The target is an Inovirus Gp2 family protein from Yersiniaceae, and the binder is a nanobody.

Target sequence: MERLNEKLTDAQLIHRELQSAIDHYPRLAAFRFSLRQPDVDALRLPEETVVQFIHALQQMTHRYIEIRQSEGKAAPPTMLRVLWGMGTSRDIQVILMLNLSTFCCRQQQEGAETVLALIRQAWTATCRDTSFTTEPQVFFPSEPCVLACRTIPAKLTAQHEVLRNIARQLPAPVAFYRSNV

Starting nanobody, numbered sequentially along the chain: QVQLQESGGGLVQPGGSLRLSCAASGFTSSLKVMGWFRQAPGKEREFVAASLRRPSITNYADSVKGRFTISTDNAKNTVYLQMNSLNSGDTAVYYCAASRRFILGTYDPDDFDYWGQGTQVTVSS

Predicted structure:
Amino acid sequence: MERLNEKLTDAQLIHRELQSAIDHYPRLAAFRFSLRQPDVDALRLPEETVVQFIHALQQMTHRYIEIRQSEGKAAPPTMLRVLWGMGTSRDIQVILMLNLSTFCCRQQQEGAETVLALIRQAWTATCRDTSFTTEPQVFFPSEPCVLACRTIPAKLTAQHEVLRNIARQLPAPVAFYRSNV
Amino acid sequence: QVQLQESGGGLVQPGGSLRLSCAASGFTSSLKVMGWFRQAPGKEREFVAASLRRPSITNYADSVKGRFTISTDNAKNTVYLQMNSLNSGDTAVYYCAASRRFILGTYDPDDFDYWGQGTQVTVSS
Repeated sequence: MERLNEKLTDAQLIHRELQSAIDHYPRLAAFRFSLRQPDVDALRLPEETVVQFIHALQQMTHRYIEIRQSEGKAAPPTMLRVLWGMGTSRDIQVILMLNLSTFCCRQQQEGAETVLALIRQAWTATCRDTSFTTEPQVFFPSEPCVLACRTIPAKLTAQHEVLRNIARQLPAPVAFYRSNV
Repeated sequence: QVQLQESGGGLVQPGGSLRLSCAASGFTSSLKVMGWFRQAPGKEREFVAASLRRPSITNYADSVKGRFTISTDNAKNTVYLQMNSLNSGDTAVYYCAASRRFILGTYDPDDFDYWGQGTQVTVSS
């Protein structure tokens, strides 16, 4: 029986979303990064900015998939899953989860680099209509990509725990996005 | 505390129309998303439509696109579901749902903090 009116905490929501992503993608990749808005007079709400970023990223991902399909390469559907939070700073903390297999390369690092490039491009596109001189910035930690691969069961528990620890650092309240496939 | 009250359900012939209403009361300024789910006997509760309040973005289940329209009256804290071209597959209890959390894209029941009591919609041949 489904429990009506029960409120999920951020921790419960994060756990559910991570487990759902791991269940959905045999080779899940999670990317941690921060989006810095151009400083001044941005009249846009943070939520509106994130919507534009996700839209741009979806379009770029779709275009990448189309190119791969036109070349006869495997490009399975990819649902973007995004968690984000914004504390008291102008930085938006983001975790993007997706199927690394869609960005398939001989080495998983090449697939990850492709995703990092798309993130930068999407943020640049999101910010390009400002009149400010400050360049839009994306900040990646030294280890921006975390894997959770059901295809390597021996590593999955440890990978899941690393991902949970990273996601729990998101500033409250945590927001999220799931795209259609 | 938020309370949701649905109205507008009933019996309708195939091809007919109904308009559901859901009025929110209490601490409604915290609400980010309002929407509708439905549950037919013996089935899981399924997403129908939702509206993000700011920015205003709507999303629909594929099974209802083009036939159903979600809309809002912010002054009354009310969300509506206009249901057109109804068929027997639309027979269900319809639940209004609301969330204080910013959610974009697809939705499931666990995303929502508050639920109404439900209103029955029956499409009979």

Structures and outcomes alike are computed by a prediction model, and no experiment has confirmed any of them.

### Round 1: D110->E

The change was D110->E, in CDR3. Its predicted consequence was preserved binding, so the starting design remained the incumbent. D110 had only grazed the target's L8 and R16, whereas E110 formed a salt bridge with R16. Glutamate keeps the negative charge on a longer side chain, which probably helped it reach the arginine. Elsewhere, the binder's D111 lost its packing on the target's F176, which may have offset the gain.

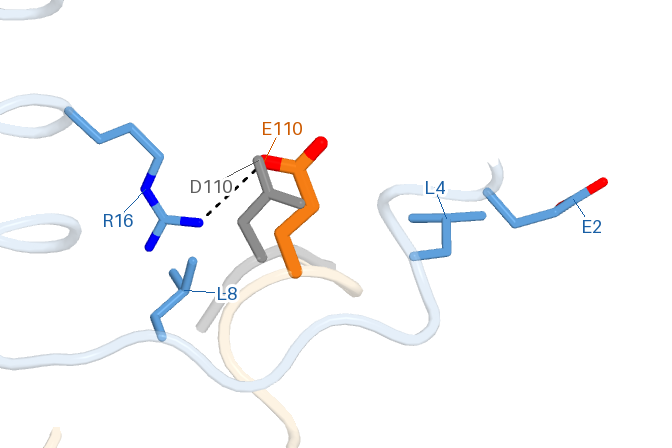
D110->E near target residues E2, L4, L8 and R16, with the old side chain gray, the new one orange and the target blue. In every panel, a dashed line is a polar contact in that particular model; the description keeps to bonds found in a majority of the models.

### Round 2: L104->M

The change was L104->M, in the middle of CDR3. Scored against the incumbent, the variant was predicted to bind better, and it became the new incumbent. L104 had packed on the target's V51 and Y177, with backbone-to-backbone hydrogen bonds to F176 and R178, and M104 kept all of these. Nearby, R101 and D108 of the binder each lost contacts, so the contacts don't account for the gain. One possibility is that methionine, nonpolar like leucine but more flexible, settled more easily against this greasy surface.

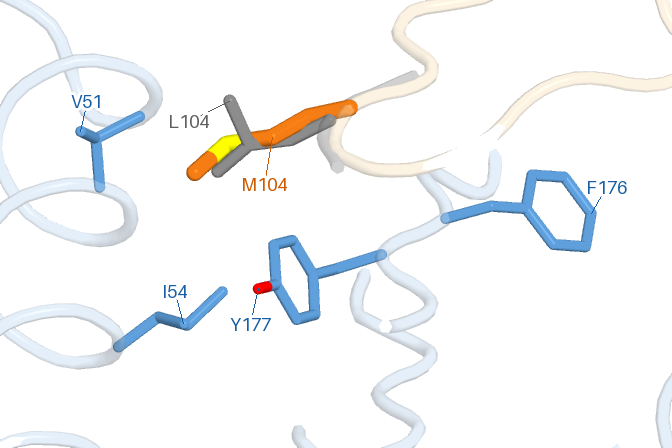
L104->M beside target residues V51, I54, F176 and Y177.

### Round 3: D108->E

The change was D108->E, further along CDR3. It appeared inconsequential for predicted binding, and the incumbent stayed in place. D108 had made a salt bridge with the target's R16, and E108 made the same one. The likely reason for the tie is that both side chains carry the negative charge that this arginine attracts.

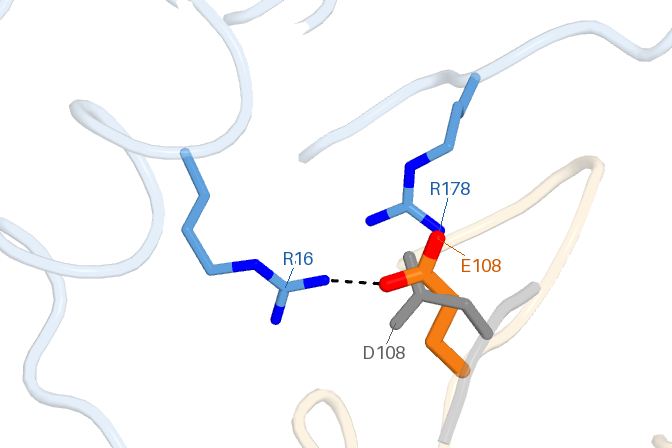
D108->E beside target residues R16 and R178.

### Round 4: F102->H + I103->L + G105->M

Three neighbors in CDR3 changed together: F102->H, I103->L and G105->M. The predicted consequence was greatly weakened binding, and the incumbent was kept. F102 had packed on the target's E47, V51, W84 and A175 and paired with F176 through the backbone. I103 had packed on F176, while G105 lay at the edge of Y177 and R178. The model could not place the variant reliably, so its new contacts cannot be read. Histidine is more polar than phenylalanine and may have suited the largely nonpolar site poorly, but the three effects can't be separated.

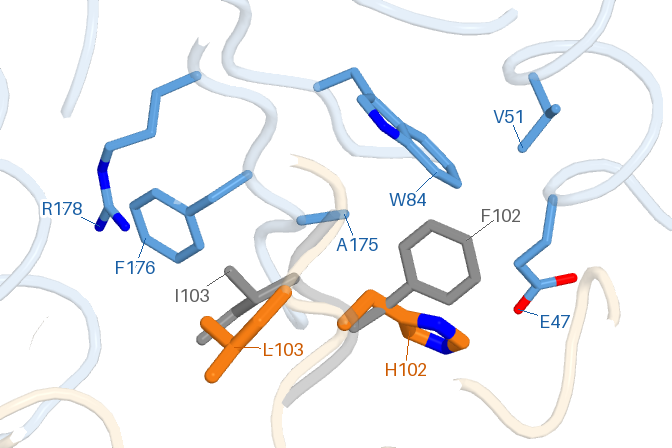
F102->H and I103->L, laid onto the earlier pose, near target residues E47, V51, W84, A175, F176 and R178.

### Round 5: R54->K + P55->G + F102->Y

This round joined two CDR2 changes, R54->K and P55->G, to F102->Y in CDR3. Scored against the incumbent, the variant was predicted to bind far worse, and it was dropped. R54 had packed on the target's L45, P55 on E48 and V51, and F102 on E47, V51, W84 and A175. No dependable placement emerged for the replacements. Glycine has no side chain with which to replace proline's packing, a plausible part of the loss, though the blame can't be assigned to any one change.

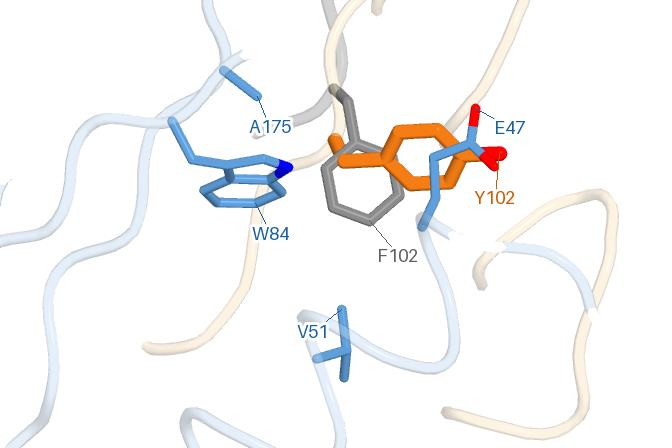
F102->Y near target residues E47, V51, W84 and A175.

### Round 6: R101->Y + F102->Y

Two adjacent CDR3 residues changed, R101->Y and F102->Y. The pair appeared strongly detrimental to predicted binding, and the incumbent stood. R101 had bridged to the target's D10, hydrogen-bonded to the backbone of L8 and packed on L13. Y101 packed on L13 and F176 instead. Y102 gained a hydrogen bond to E47, but the pose shifted, and backbone pairing by M104 with F176 and by T106 with R178 was lost. Uncharged tyrosine cannot replace arginine's salt bridge with D10, which probably contributed.

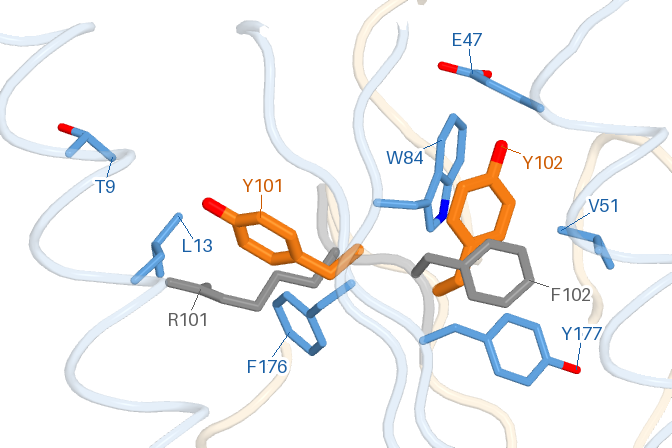
R101->Y and F102->Y in the new pose, near target residues T9, L13, E47, V51, W84, F176 and Y177.

### Round 7: D111->Q

The change was D111->Q, late in CDR3. The predicted consequence was greatly weakened binding, so the incumbent was retained. D111 had formed salt bridges with two target arginines, R16 and R178. For Q111 the model gave no trustworthy arrangement. Glutamine is polar but uncharged, so the likely cost was the loss of both charge pairings.

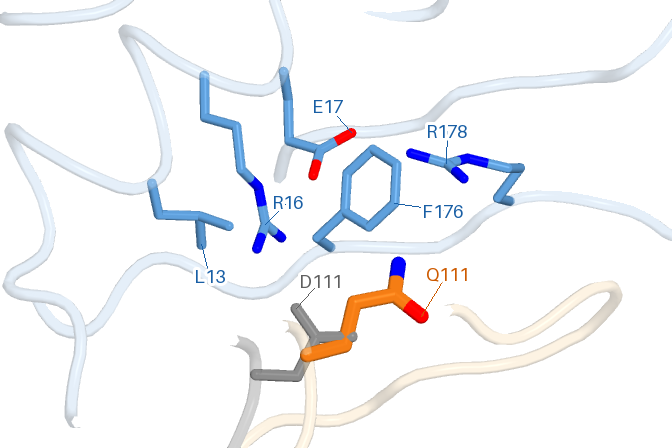
D111->Q near target residues L13, R16, E17, F176 and R178.

### Round 8: I103->L + T106->L

Two CDR3 changes came together, I103->L and T106->L. Scored against the incumbent, the variant was predicted to bind far worse and was not carried forward. I103 had packed on the target's F176. T106 had paired with R178 through several hydrogen bonds, some from its backbone and one from its side chain, and had packed on N180. The variant's pose was too uncertain to interpret. Leucine's side chain cannot hydrogen-bond, which may have hurt at 106, but the two changes were never tested apart.

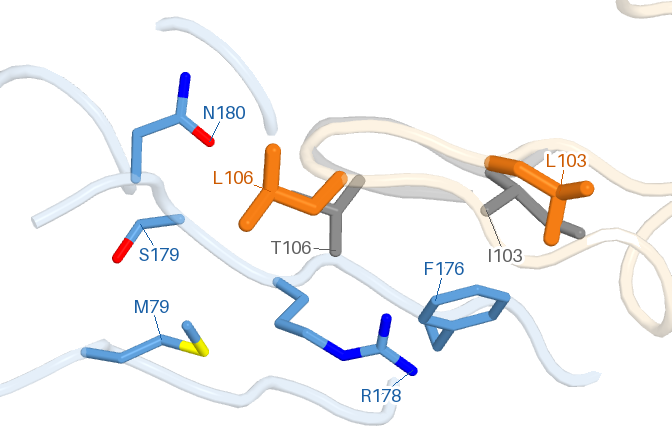
I103->L and T106->L near target residues M79, F176, R178, S179 and N180.

### Round 9: D111->L

The change was D111->L. It appeared detrimental to predicted binding, and the incumbent held its place. D111's salt bridges with the target's R16 and R178 gave way to simple packing on R16. Elsewhere K32 gained a salt bridge with E47, while T106 lost its hydrogen bonds made through the backbone to R178. As with glutamine here, the missing negative charge is the likeliest reason. Why leucine fared less badly than glutamine is not clear from the contacts.

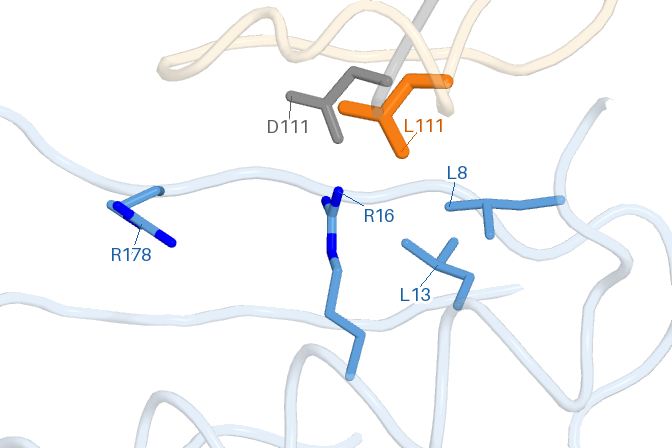
D111->L near target residues L8, L13, R16 and R178.

### Round 10: I57->P + G105->D + Y107->H

One CDR2 change, I57->P, joined two in CDR3, G105->D and Y107->H. The predicted consequence was greatly weakened binding, and the incumbent remained. I57 had packed on the target's V51, while G105 and Y107 made only marginal contact around R178. The replacements had no reliable placement. Proline is rigid and could have disturbed the CDR2 loop, but nothing here isolates its effect.

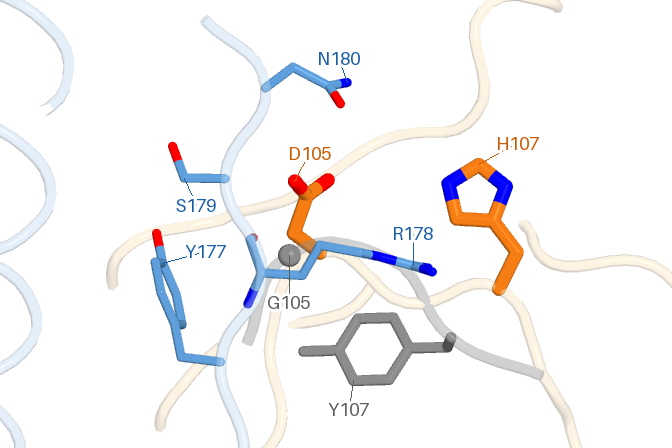
G105->D and Y107->H near target residues Y177, R178, S179 and N180.

### Round 11: G105->F + D110->N

Two CDR3 changes were combined, G105->F and D110->N. Scored against the incumbent, the variant was predicted to bind far worse, and it was set aside. G105 had sat lightly against the target's Y177 and R178; D110 had packed on L8 and R16 and bridged to R16. The model reached no firm pose. Asparagine gives up the charge that attracted R16, and phenylalanine adds bulk where there had been none; either or both may be responsible.

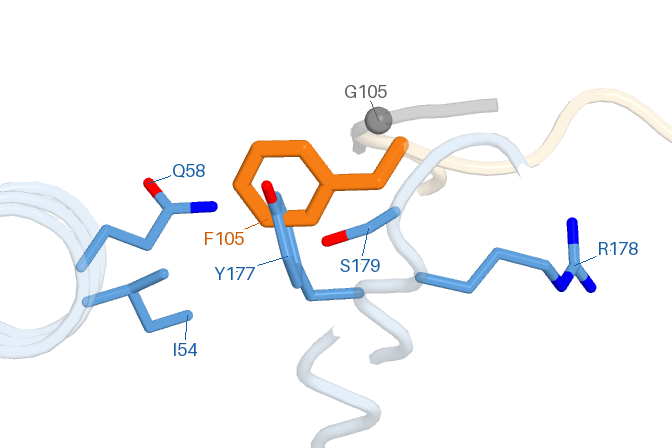
G105->F, laid onto the earlier pose, near target residues I54, Q58, Y177, R178 and S179.

### Round 12: Y114->F

The change was Y114->F, at the end of CDR3. It appeared inconsequential for predicted binding, and the incumbent was unchanged. Y114 had made only slight contact with the target's K7, and F114 made none consistently. Removing a hydroxyl from a residue so little involved probably had little to disturb.

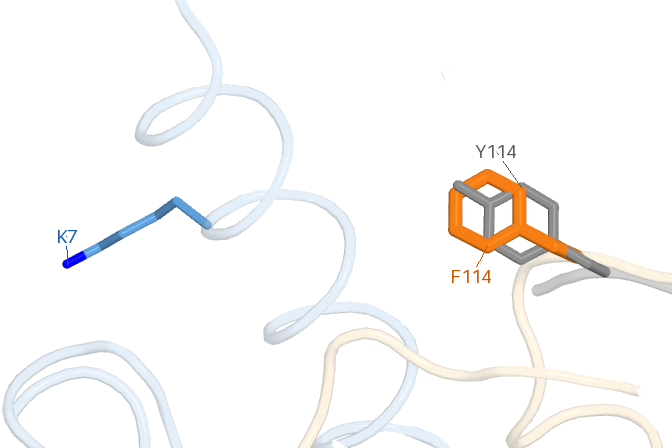
Y114->F beside target residue K7.

### Round 13: F102->L + G105->S + D108->I

Three CDR3 changes came together: F102->L, G105->S and D108->I. The predicted consequence was greatly weakened binding, leaving the incumbent in place. F102 had packed on the target's E47, V51, W84 and A175, G105 had been peripheral, and D108 had bridged to R16. No new contacts could be assigned with confidence. Isoleucine cannot form the salt bridge that aspartate and glutamate both made at 108, a likely contributor among three possible ones.

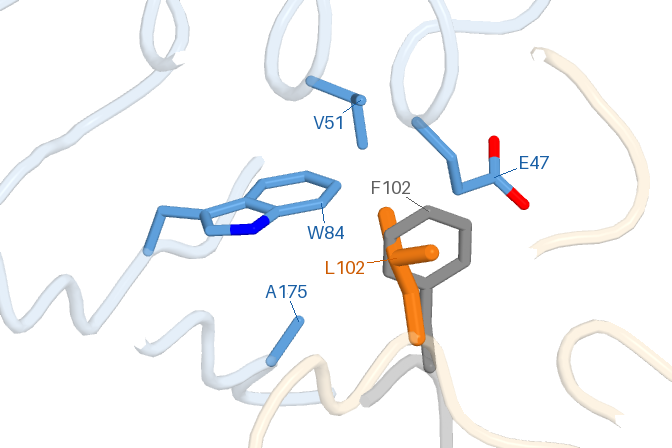
F102->L near target residues E47, V51, W84 and A175.

### Round 14: I57->Y

The change was I57->Y, in CDR2. Scored against the incumbent, the variant was judged equivalent in predicted binding, so the incumbent stayed. I57 had packed on the target's V51, and Y57 held no steady contact. That lone contact was probably worth little.

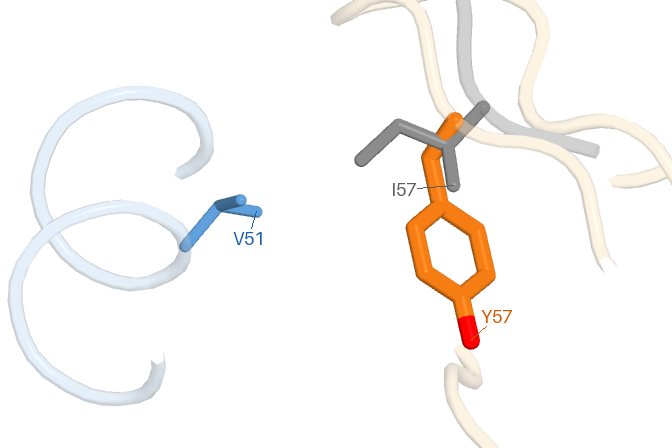
I57->Y beside target residue V51.

### Round 15: R54->Y + F102->M + T106->S

R54->Y in CDR2 was combined with F102->M and T106->S in CDR3. Together they appeared beneficial to predicted binding, and the variant became the new incumbent. M102 kept its backbone pairing with the target's F176 but packed only on A175. S106 kept the hydrogen bonds to R178, as expected of a side chain that retains threonine's hydroxyl, and lost the packing on N180. Y54 had no steady contact. The pose shifted, bringing P55 onto L45 and I57 onto E47 and E48, while R101 lost its links to L8 and D10. The contacts do not show which change helped.

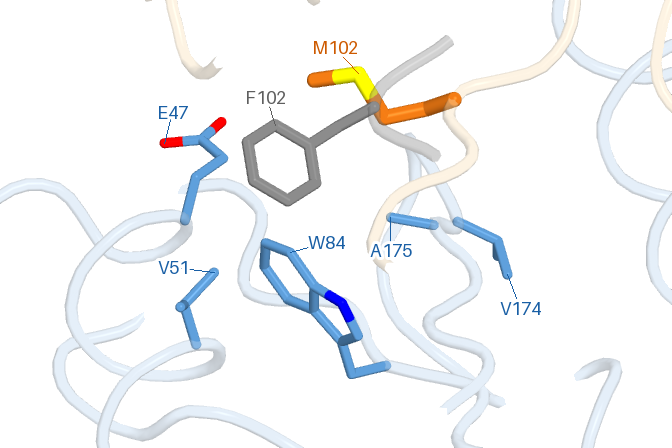
F102->M near target residues E47, V51, W84, V174 and A175.

### Round 16: I57->Y + D108->E

I57->Y in CDR2 was paired with D108->E in CDR3. The predicted consequence was strengthened binding, and the variant replaced the incumbent. I57 had packed on the target's E47 and E48, and D108 had bridged to R178; Y57 and E108 both touched the target only lightly. The pose shifted again: P55 moved from L45 to E48 and V51, and R101 regained its hydrogen bond to the backbone of L8. Each change had been neutral alone on an earlier incumbent, so the gain may stem from the shifted pose, though the contacts do not settle it.

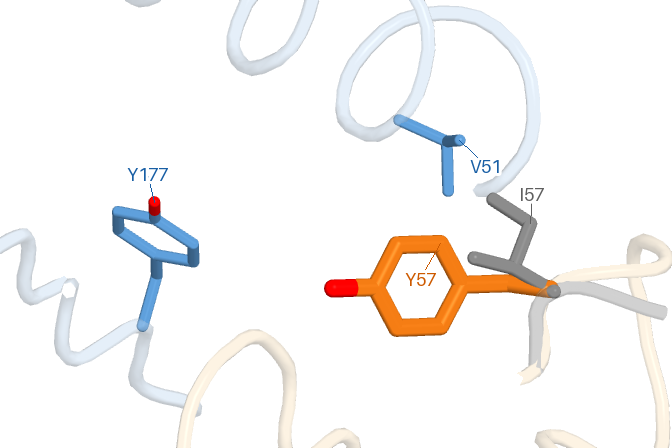
I57->Y in the new pose, beside target residues V51 and Y177.

### The final design

The variant from Round 16 was the overall best, predicted to bind far better than the start. It carries R54->Y, I57->Y, F102->M, L104->M, T106->S and D108->E.

Final sequence: QVQLQESGGGLVQPGGSLRLSCAASGFTSSLKVMGWFRQAPGKEREFVAASLRYPSYTNYADSVKGRFTISTDNAKNTVYLQMNSLNSGDTAVYYCAASRRMIMGSYEPDDFDYWGQGTQVTVSS

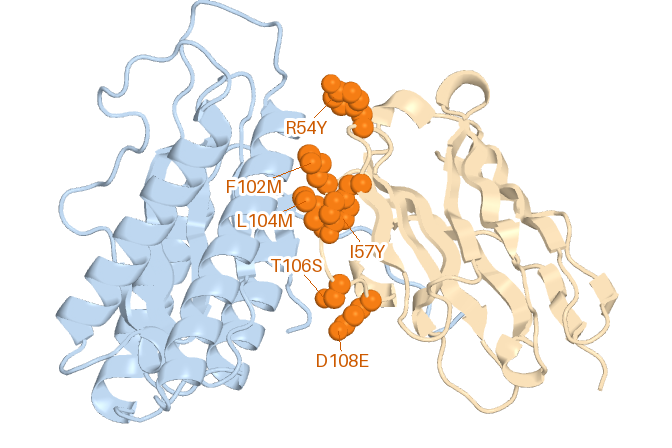
The whole final complex, with the target pale blue, the binder pale orange and the changed side chains as orange spheres.

### What this target wants from a binder

The predictions favor a CDR3 that pairs along the target's 176–178 strand through its backbone while its side chains meet greasy and charged patches on either side. At 104, a flexible nonpolar side chain is favored: methionine beat leucine on its own. At 102, methionine sat in a successful combination, while histidine, tyrosine and leucine appeared only in failed ones, so the preference is suggestive, not isolated.

Position 111 gives the clearest warning. It needs a negative charge facing R16 and R178, since both neutral replacements lost ground alone. At 108 and 110, aspartate and glutamate were interchangeable when tested singly, and neutral replacements failed only in company. R101, which can reach D10 and the backbone of L8, is best kept positive, although its one replacement was tested alongside another change.

At 106, a small hydroxyl side chain is compatible with the R178 contacts, whereas leucine came with a failure. I103 and G105 are best left alone: every combination that altered either one failed, though neither was tested singly. In CDR2, P55 supplies packing around E48 and V51 and is prudent to keep, while 54 and 57 tolerate tyrosine. Position 114 matters little.